# Interface substitutions in a minibinder against a Porphyromonas redox-active protein

## The starting design and its pose

The starting design is an 89-residue helical minibinder that rests helices 1, 3 and 4 against a redox-active protein (C_GCAxxG_C_C) from Porphyromonas. All structures and effects described here come from structure prediction rather than measurement, and real binding may differ.

Target sequence: MAKSTDFFHVKPQNWNCAQSIQKGFQHVTKMSDEEIELTYRPMGGGRAEGGLCGALYSAENILKERGLPSIKDEFTRRAGGATCRELKGENKFPCTSAVDLAEELLTERLKEAGMDK

Starting binder sequence: SLFEKLIDAFDKEIEKGASKKRLAKVIEIIVRKLIKPKEALGFLSDLKNAKTSDEHRHVFLSVLDYKSGKKDYKEIRKILRKNGFKVKN

On binder helix 1, Phe3 lies against target Arg41, Ile7 meets target Asn14, and Asp11 forms a salt bridge with target Lys11. On helix 3, Glu39 pairs with target Arg85, while Gly42, Phe43 and Asp46 gather around target Lys88. Helix 4 presents Arg57, His58, Leu61 and Asp65 to the target's N-terminal loop, which carries His9, Lys11 and Asn14. Just beyond that helix, binder Ser68 hydrogen bonds to target Arg47.

Every substitution is in the binder. Each variant is built on, and compared with, the best design so far, called the reference.

## The contact helices and the loop beside target Arg47

Versus the reference, a variant combining Phe3 to Trp with Asp46 to Thr is predicted to bind far worse. It has no reliable placement on the target, so its contacts are unknown. Threonine cannot keep the salt bridge from Asp46 to target Lys88, and tryptophan needs more room than Phe3 occupies beside target Arg41. Either change, or both, could be responsible, and neither is kept.

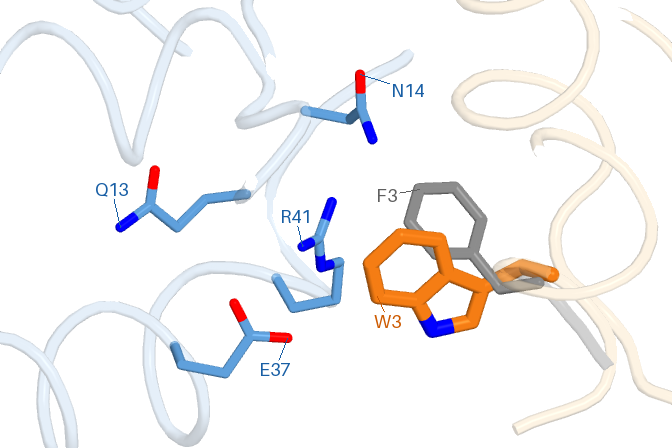
Phe3 to Trp, overlaid on the reference pose, with the old side chain in gray, the new one in orange, and target Gln13, Asn14, Glu37 and Arg41 in blue. These views use one predicted model apiece and draw its polar contacts as dashes; the discussion ignores those that don't recur across predictions.

Arg57 to Ala, compared with the reference, is predicted to reduce affinity greatly. The arginine hydrogen bonds to target Asn14 and the backbone of target His9, and it lies along target Lys11. Alanine has neither the reach nor the side-chain donors for this, which probably explains why the variant finds no dependable pose. Arg57 stays.

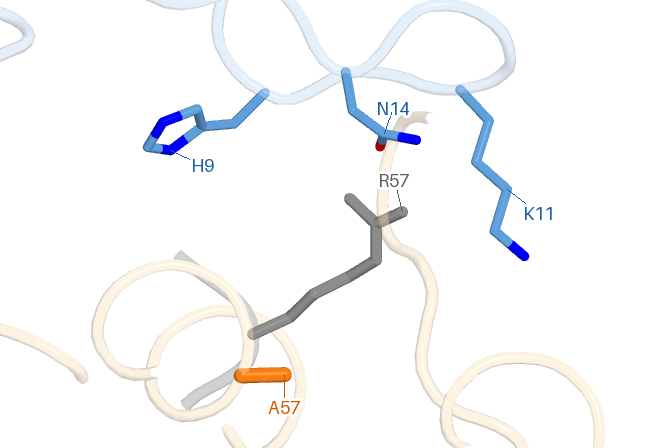
Arg57 to Ala, overlaid on the reference pose, with target His9, Lys11 and Asn14.

The computed effect of Leu41 to Ile on binding is essentially null. Both isomers only graze target Lys88 and Gly89 from helix 3, so moving the branch point of the side chain appears to alter little that the target encounters. The starting design remains the reference.

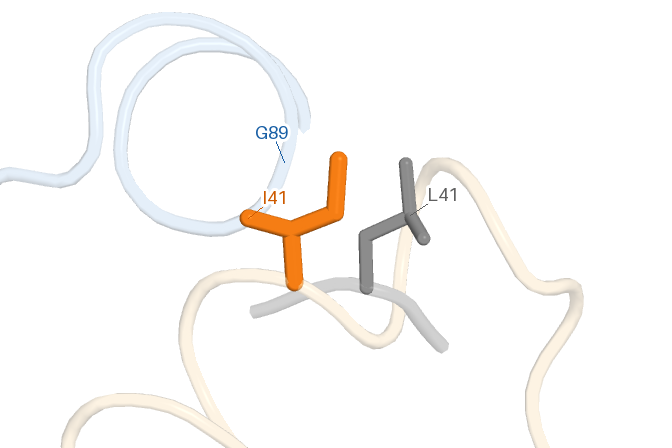
Leu41 to Ile, with target Gly89.

Under Ser68 to Gly, the interface is expected to become stronger. The serine hydrogen bond to target Arg47 gives way to a marginal contact, so the contacts do not explain the gain. One possibility is that glycine, with its wider range of backbone angles, lets the loop after helix 4 settle more comfortably. This variant becomes the reference.

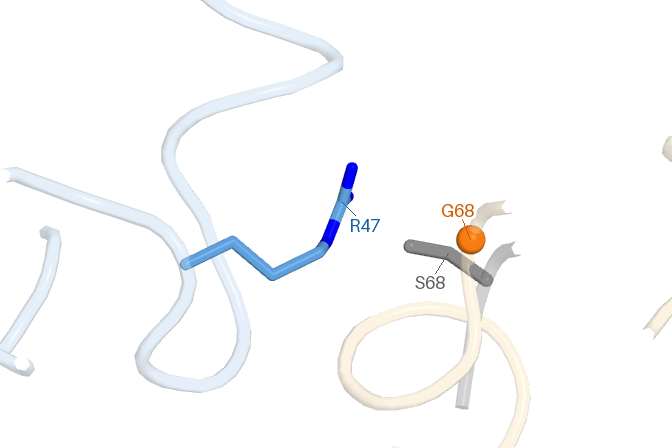
Ser68 to Gly, with target Arg47.

Versus the new reference, the Leu41 to Lys variant is predicted to be about as good a binder. Neither residue holds a persistent contact with the target in this setting, which may be why a charged side chain can replace a hydrophobic one without consequence. The reference is unchanged.

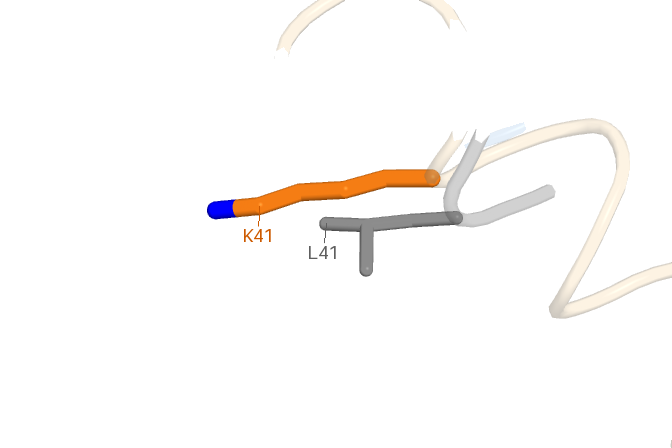
Leu41 to Lys, with no target residue near enough to be drawn.

## Helices 1 and 4 along the target's N-terminal loop

Following Leu61 to Asn, predicted affinity for the target decreases. Leucine on helix 4 rests against both His9 and Asn14 of the target, whereas asparagine retains only the His9 contact. The polar amide seems a poorer filler of this space than the branched hydrocarbon, and Leu61 is retained.

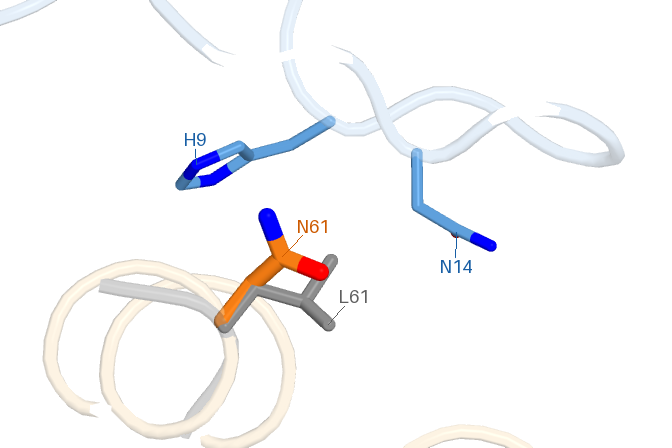
Leu61 to Asn, with target His9 and Asn14.

Versus the reference, Phe3 to Tyr together with Asp65 to Ser is modelled to bind much worse. No trustworthy pose emerges. In the reference, Asp65 hydrogen bonds to target His9, touches target Asn16 and makes a backbone hydrogen bond with target Arg47. Serine is shorter and uncharged and may not sustain this arrangement, but tyrosine also adds a hydroxyl near target Arg41. The effects cannot be separated, and both substitutions are dropped.

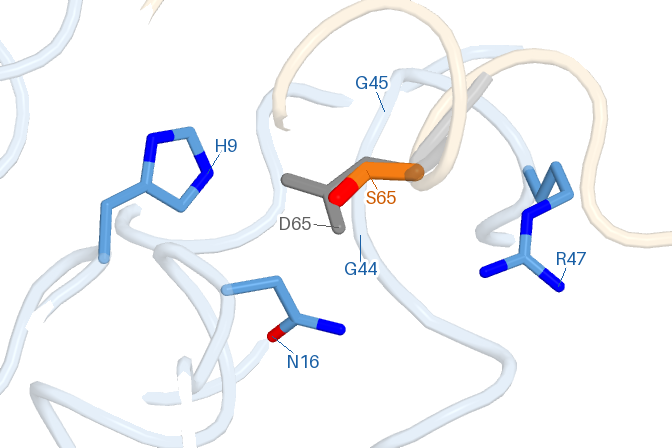
Asp65 to Ser, overlaid on the reference pose, with target His9, Asn16, Gly44, Gly45 and Arg47.

Ile7 to His, compared with the reference, is predicted to reduce affinity sharply. Isoleucine gives helix 1 a compact nonpolar surface against target Asn14, and the histidine variant cannot be placed with confidence. A flat, polar ring may fit this spot badly or disturb the packing of the binder's own helices. Ile7 stays.

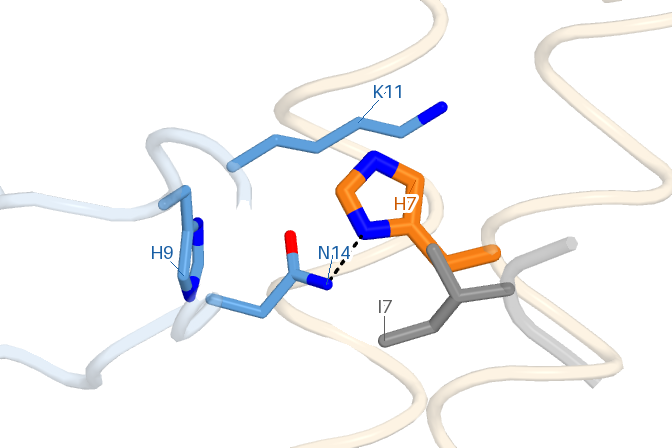
Ile7 to His, with target His9, Lys11 and Asn14.

For Phe3 to Met, the expected effect on binding is neutral. The phenyl ring lies against target Arg41, while methionine only brushes it. Loosening this contact costs little, which suggests that an aromatic ring is not essential here. With no gain, the reference keeps Phe3.

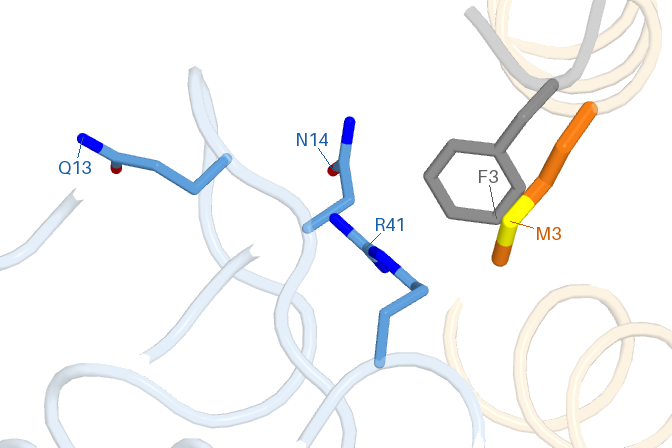
Phe3 to Met, with target Gln13, Asn14 and Arg41.

Under Arg57 to His, the modelled interface becomes weaker. Histidine keeps the contact with target Lys11 and the hydrogen bond to target Asn14, but loses the bond to the backbone of target His9. The close approach of like charges at target Lys11 disappears, binder Gly42 gains a backbone hydrogen bond with target Lys88, and binder His58 meets target Phe8. These changes do not compensate, suggesting that arginine's reach to the target backbone matters more. Arg57 is retained.

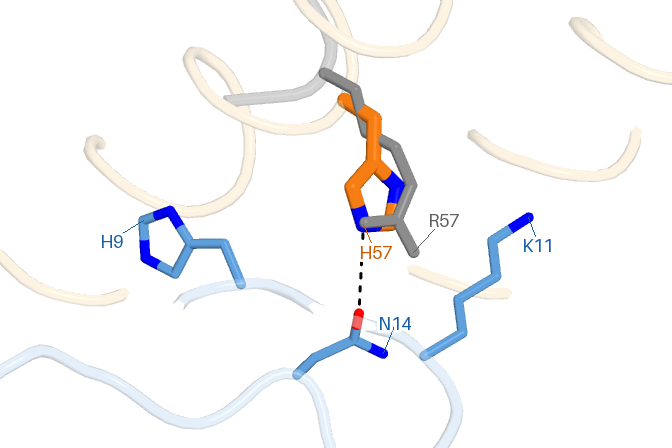
Arg57 to His, with target His9, Lys11 and Asn14.

Versus the reference, the Leu61 to Arg variant is predicted to be by far the weaker binder. Leucine's fit against target His9 and Asn14 is replaced by no credible binding arrangement, and the substitution is discarded. Taken with the asparagine result, this suggests a site that prefers a moderately sized nonpolar group and accommodates a long, charged one especially poorly.

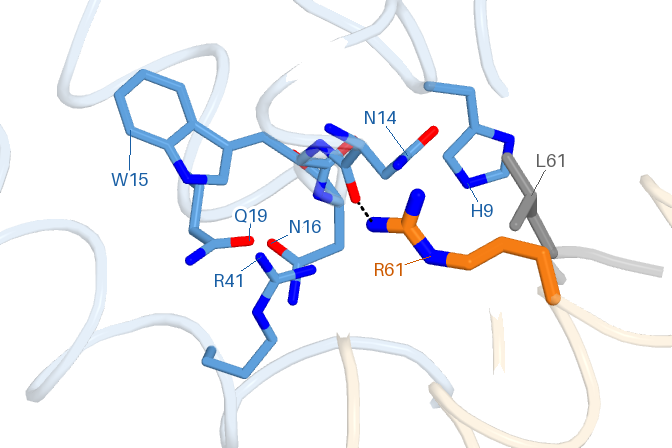
Leu61 to Arg, with target His9, Asn14, Trp15, Asn16, Gln19 and Arg41.

Following Phe3 to Arg and Lys48 to Glu together, computed affinity is maintained. Arg3 still lies against target Arg41 and adds a hydrogen bond to the backbone of target Asn14, but it brings positive charges close together. Position 48 on helix 3 has no lasting target contact with either residue. Elsewhere, binder Leu41 meets target Gly89, binder Gly42 bonds to the backbone of target Lys88, and binder His58 touches target Phe8. Repulsion may offset these additions, and neither substitution is carried forward.

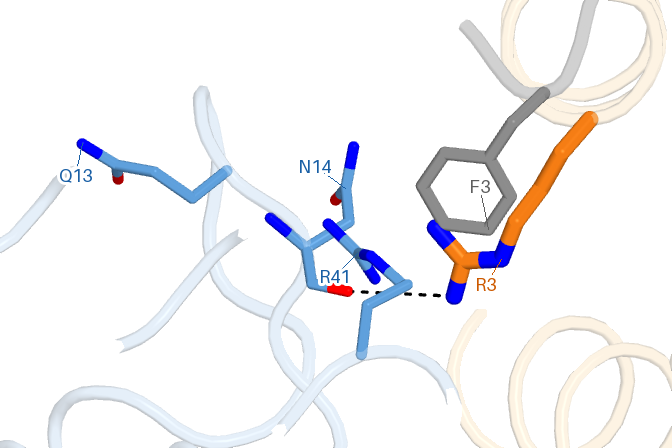
Phe3 to Arg, with target Gln13, Asn14 and Arg41.

## Helices 3 and 4 and their connecting loop

The predicted effect of Phe43 to Tyr on binding is favorable. Both rings lie against target Lys88, and no new hydrogen bond appears, so the contacts leave the improvement unexplained. Tyrosine may preserve the aromatic surface while offering a polar edge better suited to the surroundings of a lysine. Tyr43 joins Gly68 in the reference.

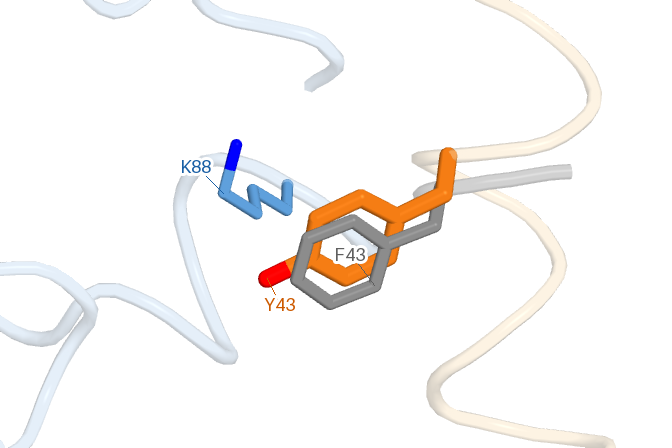
Phe43 to Tyr, with target Lys88.

Under Thr52 to Ser, the interface is expected to become neither stronger nor weaker. This position lies in the loop between helices 3 and 4, where neither residue engages the target consistently. Losing a methyl group while keeping the hydroxyl appears to matter little, and Thr52 is retained.

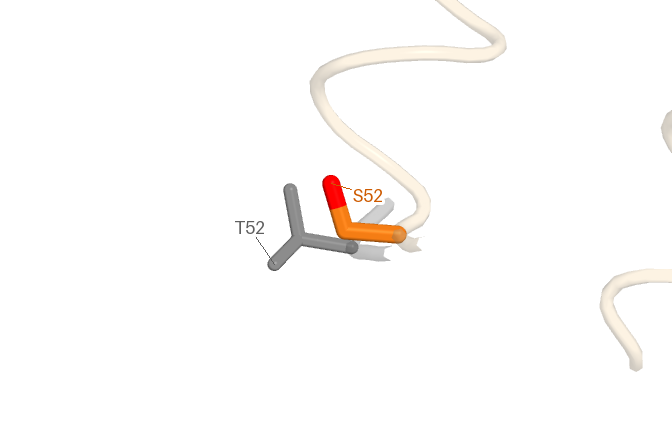
Thr52 to Ser, with no target residue close enough to appear.

Versus the reference, the Arg57 to Trp variant is predicted to be a much weaker binder. Arginine's hydrogen bonds to target His9 and Asn14 give way to a complex with no well-defined pose. A rigid indole probably cannot imitate a flexible chain tipped with several donors, so bulk alone does not seem to serve here. Arg57 again stays.

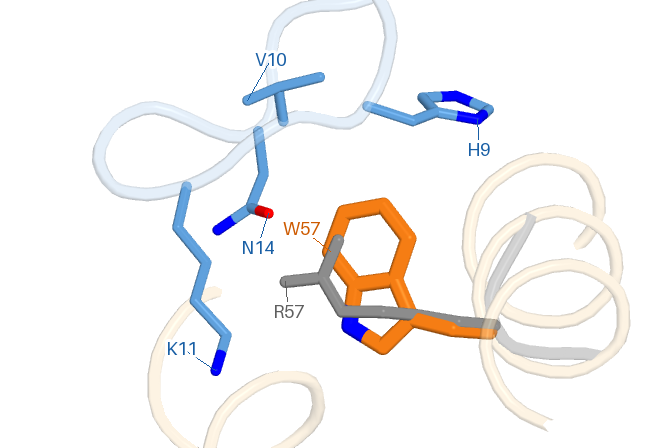
Arg57 to Trp, overlaid on the reference pose, with target His9, Val10, Lys11 and Asn14.

Following Leu41 to Lys combined with Ser62 to Asp, predicted affinity increases. Leu41 only skims target Lys92, whereas Lys41 lies against target Glu90 and forms a backbone-to-backbone hydrogen bond with target Gly89. On helix 4, Ser62 scarcely reaches target His9, but Asp62 contacts both His9 and Lys88 of the target and forms a salt bridge with the latter. In addition, binder Phe3 meets target Asn14, binder Gly42 bonds to the backbone of target Lys88, and binder Ser45 hydrogen bonds to target Asn91.

Because Leu41 to Lys alone is neutral on an earlier reference, the new salt bridge is a plausible source of the gain. Asp62 is never examined alone, however, and the substitutions may cooperate. Both enter the reference.

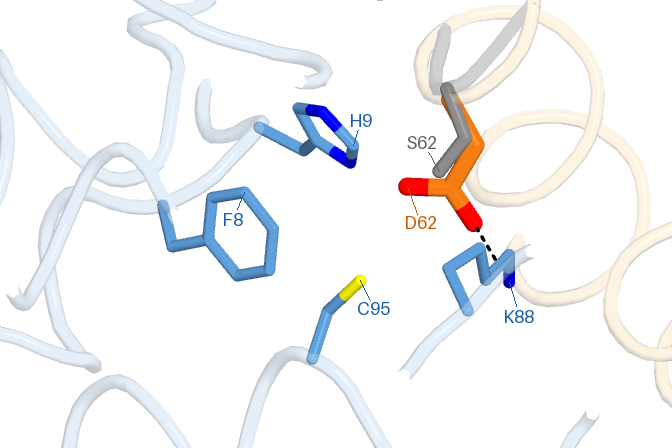
Ser62 to Asp, with target Phe8, His9, Lys88 and Cys95.

Versus this reference, the Lys41 to His variant is modelled to bind about equally well. Histidine preserves the backbone hydrogen bond with target Gly89 and the contact with target Glu90, although binder Phe3 loses touch with target Asn14. A main-chain bond does not require a particular side chain, which may explain the tolerance. Lys41 is kept.

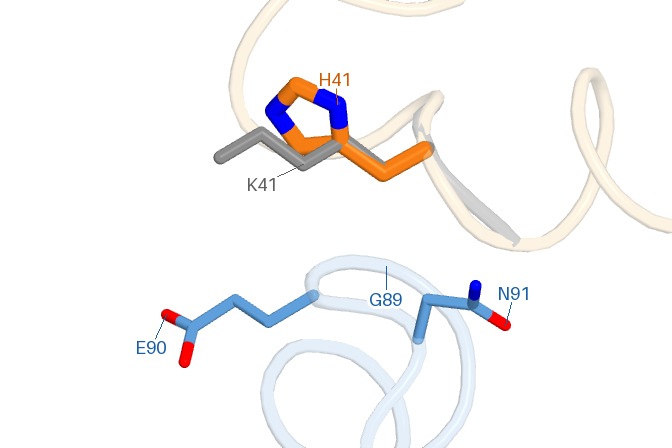
Lys41 to His, with target Gly89, Glu90 and Asn91.

## The whole interface

The best design overall carries Leu41 to Lys, Phe43 to Tyr, Ser62 to Asp and Ser68 to Gly. It is predicted to bind far better than the starting design, and its interface is modelled with confidence.

Final binder sequence: SLFEKLIDAFDKEIEKGASKKRLAKVIEIIVRKLIKPKEAKGYLSDLKNAKTSDEHRHVFLDVLDYKGGKKDYKEIRKILRKNGFKVKN

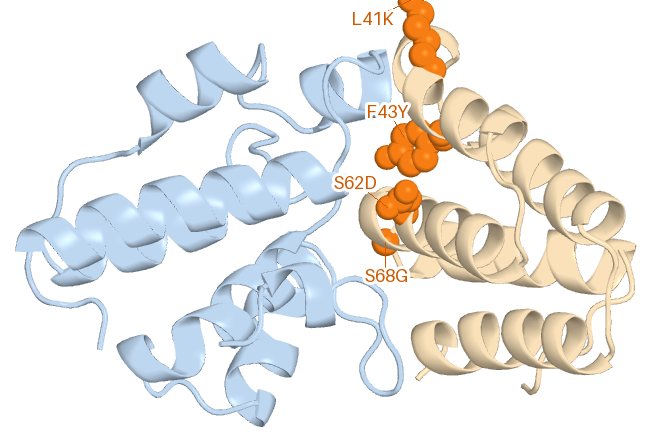
The final complex, with the target in pale blue, the binder in pale orange, and side chains that differ from the start as orange spheres.

The predictions favor a binder that engages both the target's N-terminal loop and the region around target Lys88. At the loop, they favor arginine at binder position 57, reaching target Asn14 and the backbone of target His9, with aliphatic side chains at binder positions 7 and 61. Around target Lys88, they favor tyrosine at binder position 43 and an acidic environment formed by binder Asp46 and Asp62. Binder Asp65, beside target His9, also appears worth keeping, although the evidence for each of these aspartates comes from paired substitutions. Glycine is preferred to serine at binder position 68.

Binder position 41 accepts varied side chains, and positions 3, 48 and 52 tolerate some change. The predictions argue against replacing Arg57 with a small or aromatic residue, placing histidine at position 7, or putting a polar or charged residue at position 61. They also disfavor combining a larger ring at position 3 with the loss of Asp46 or Asp65.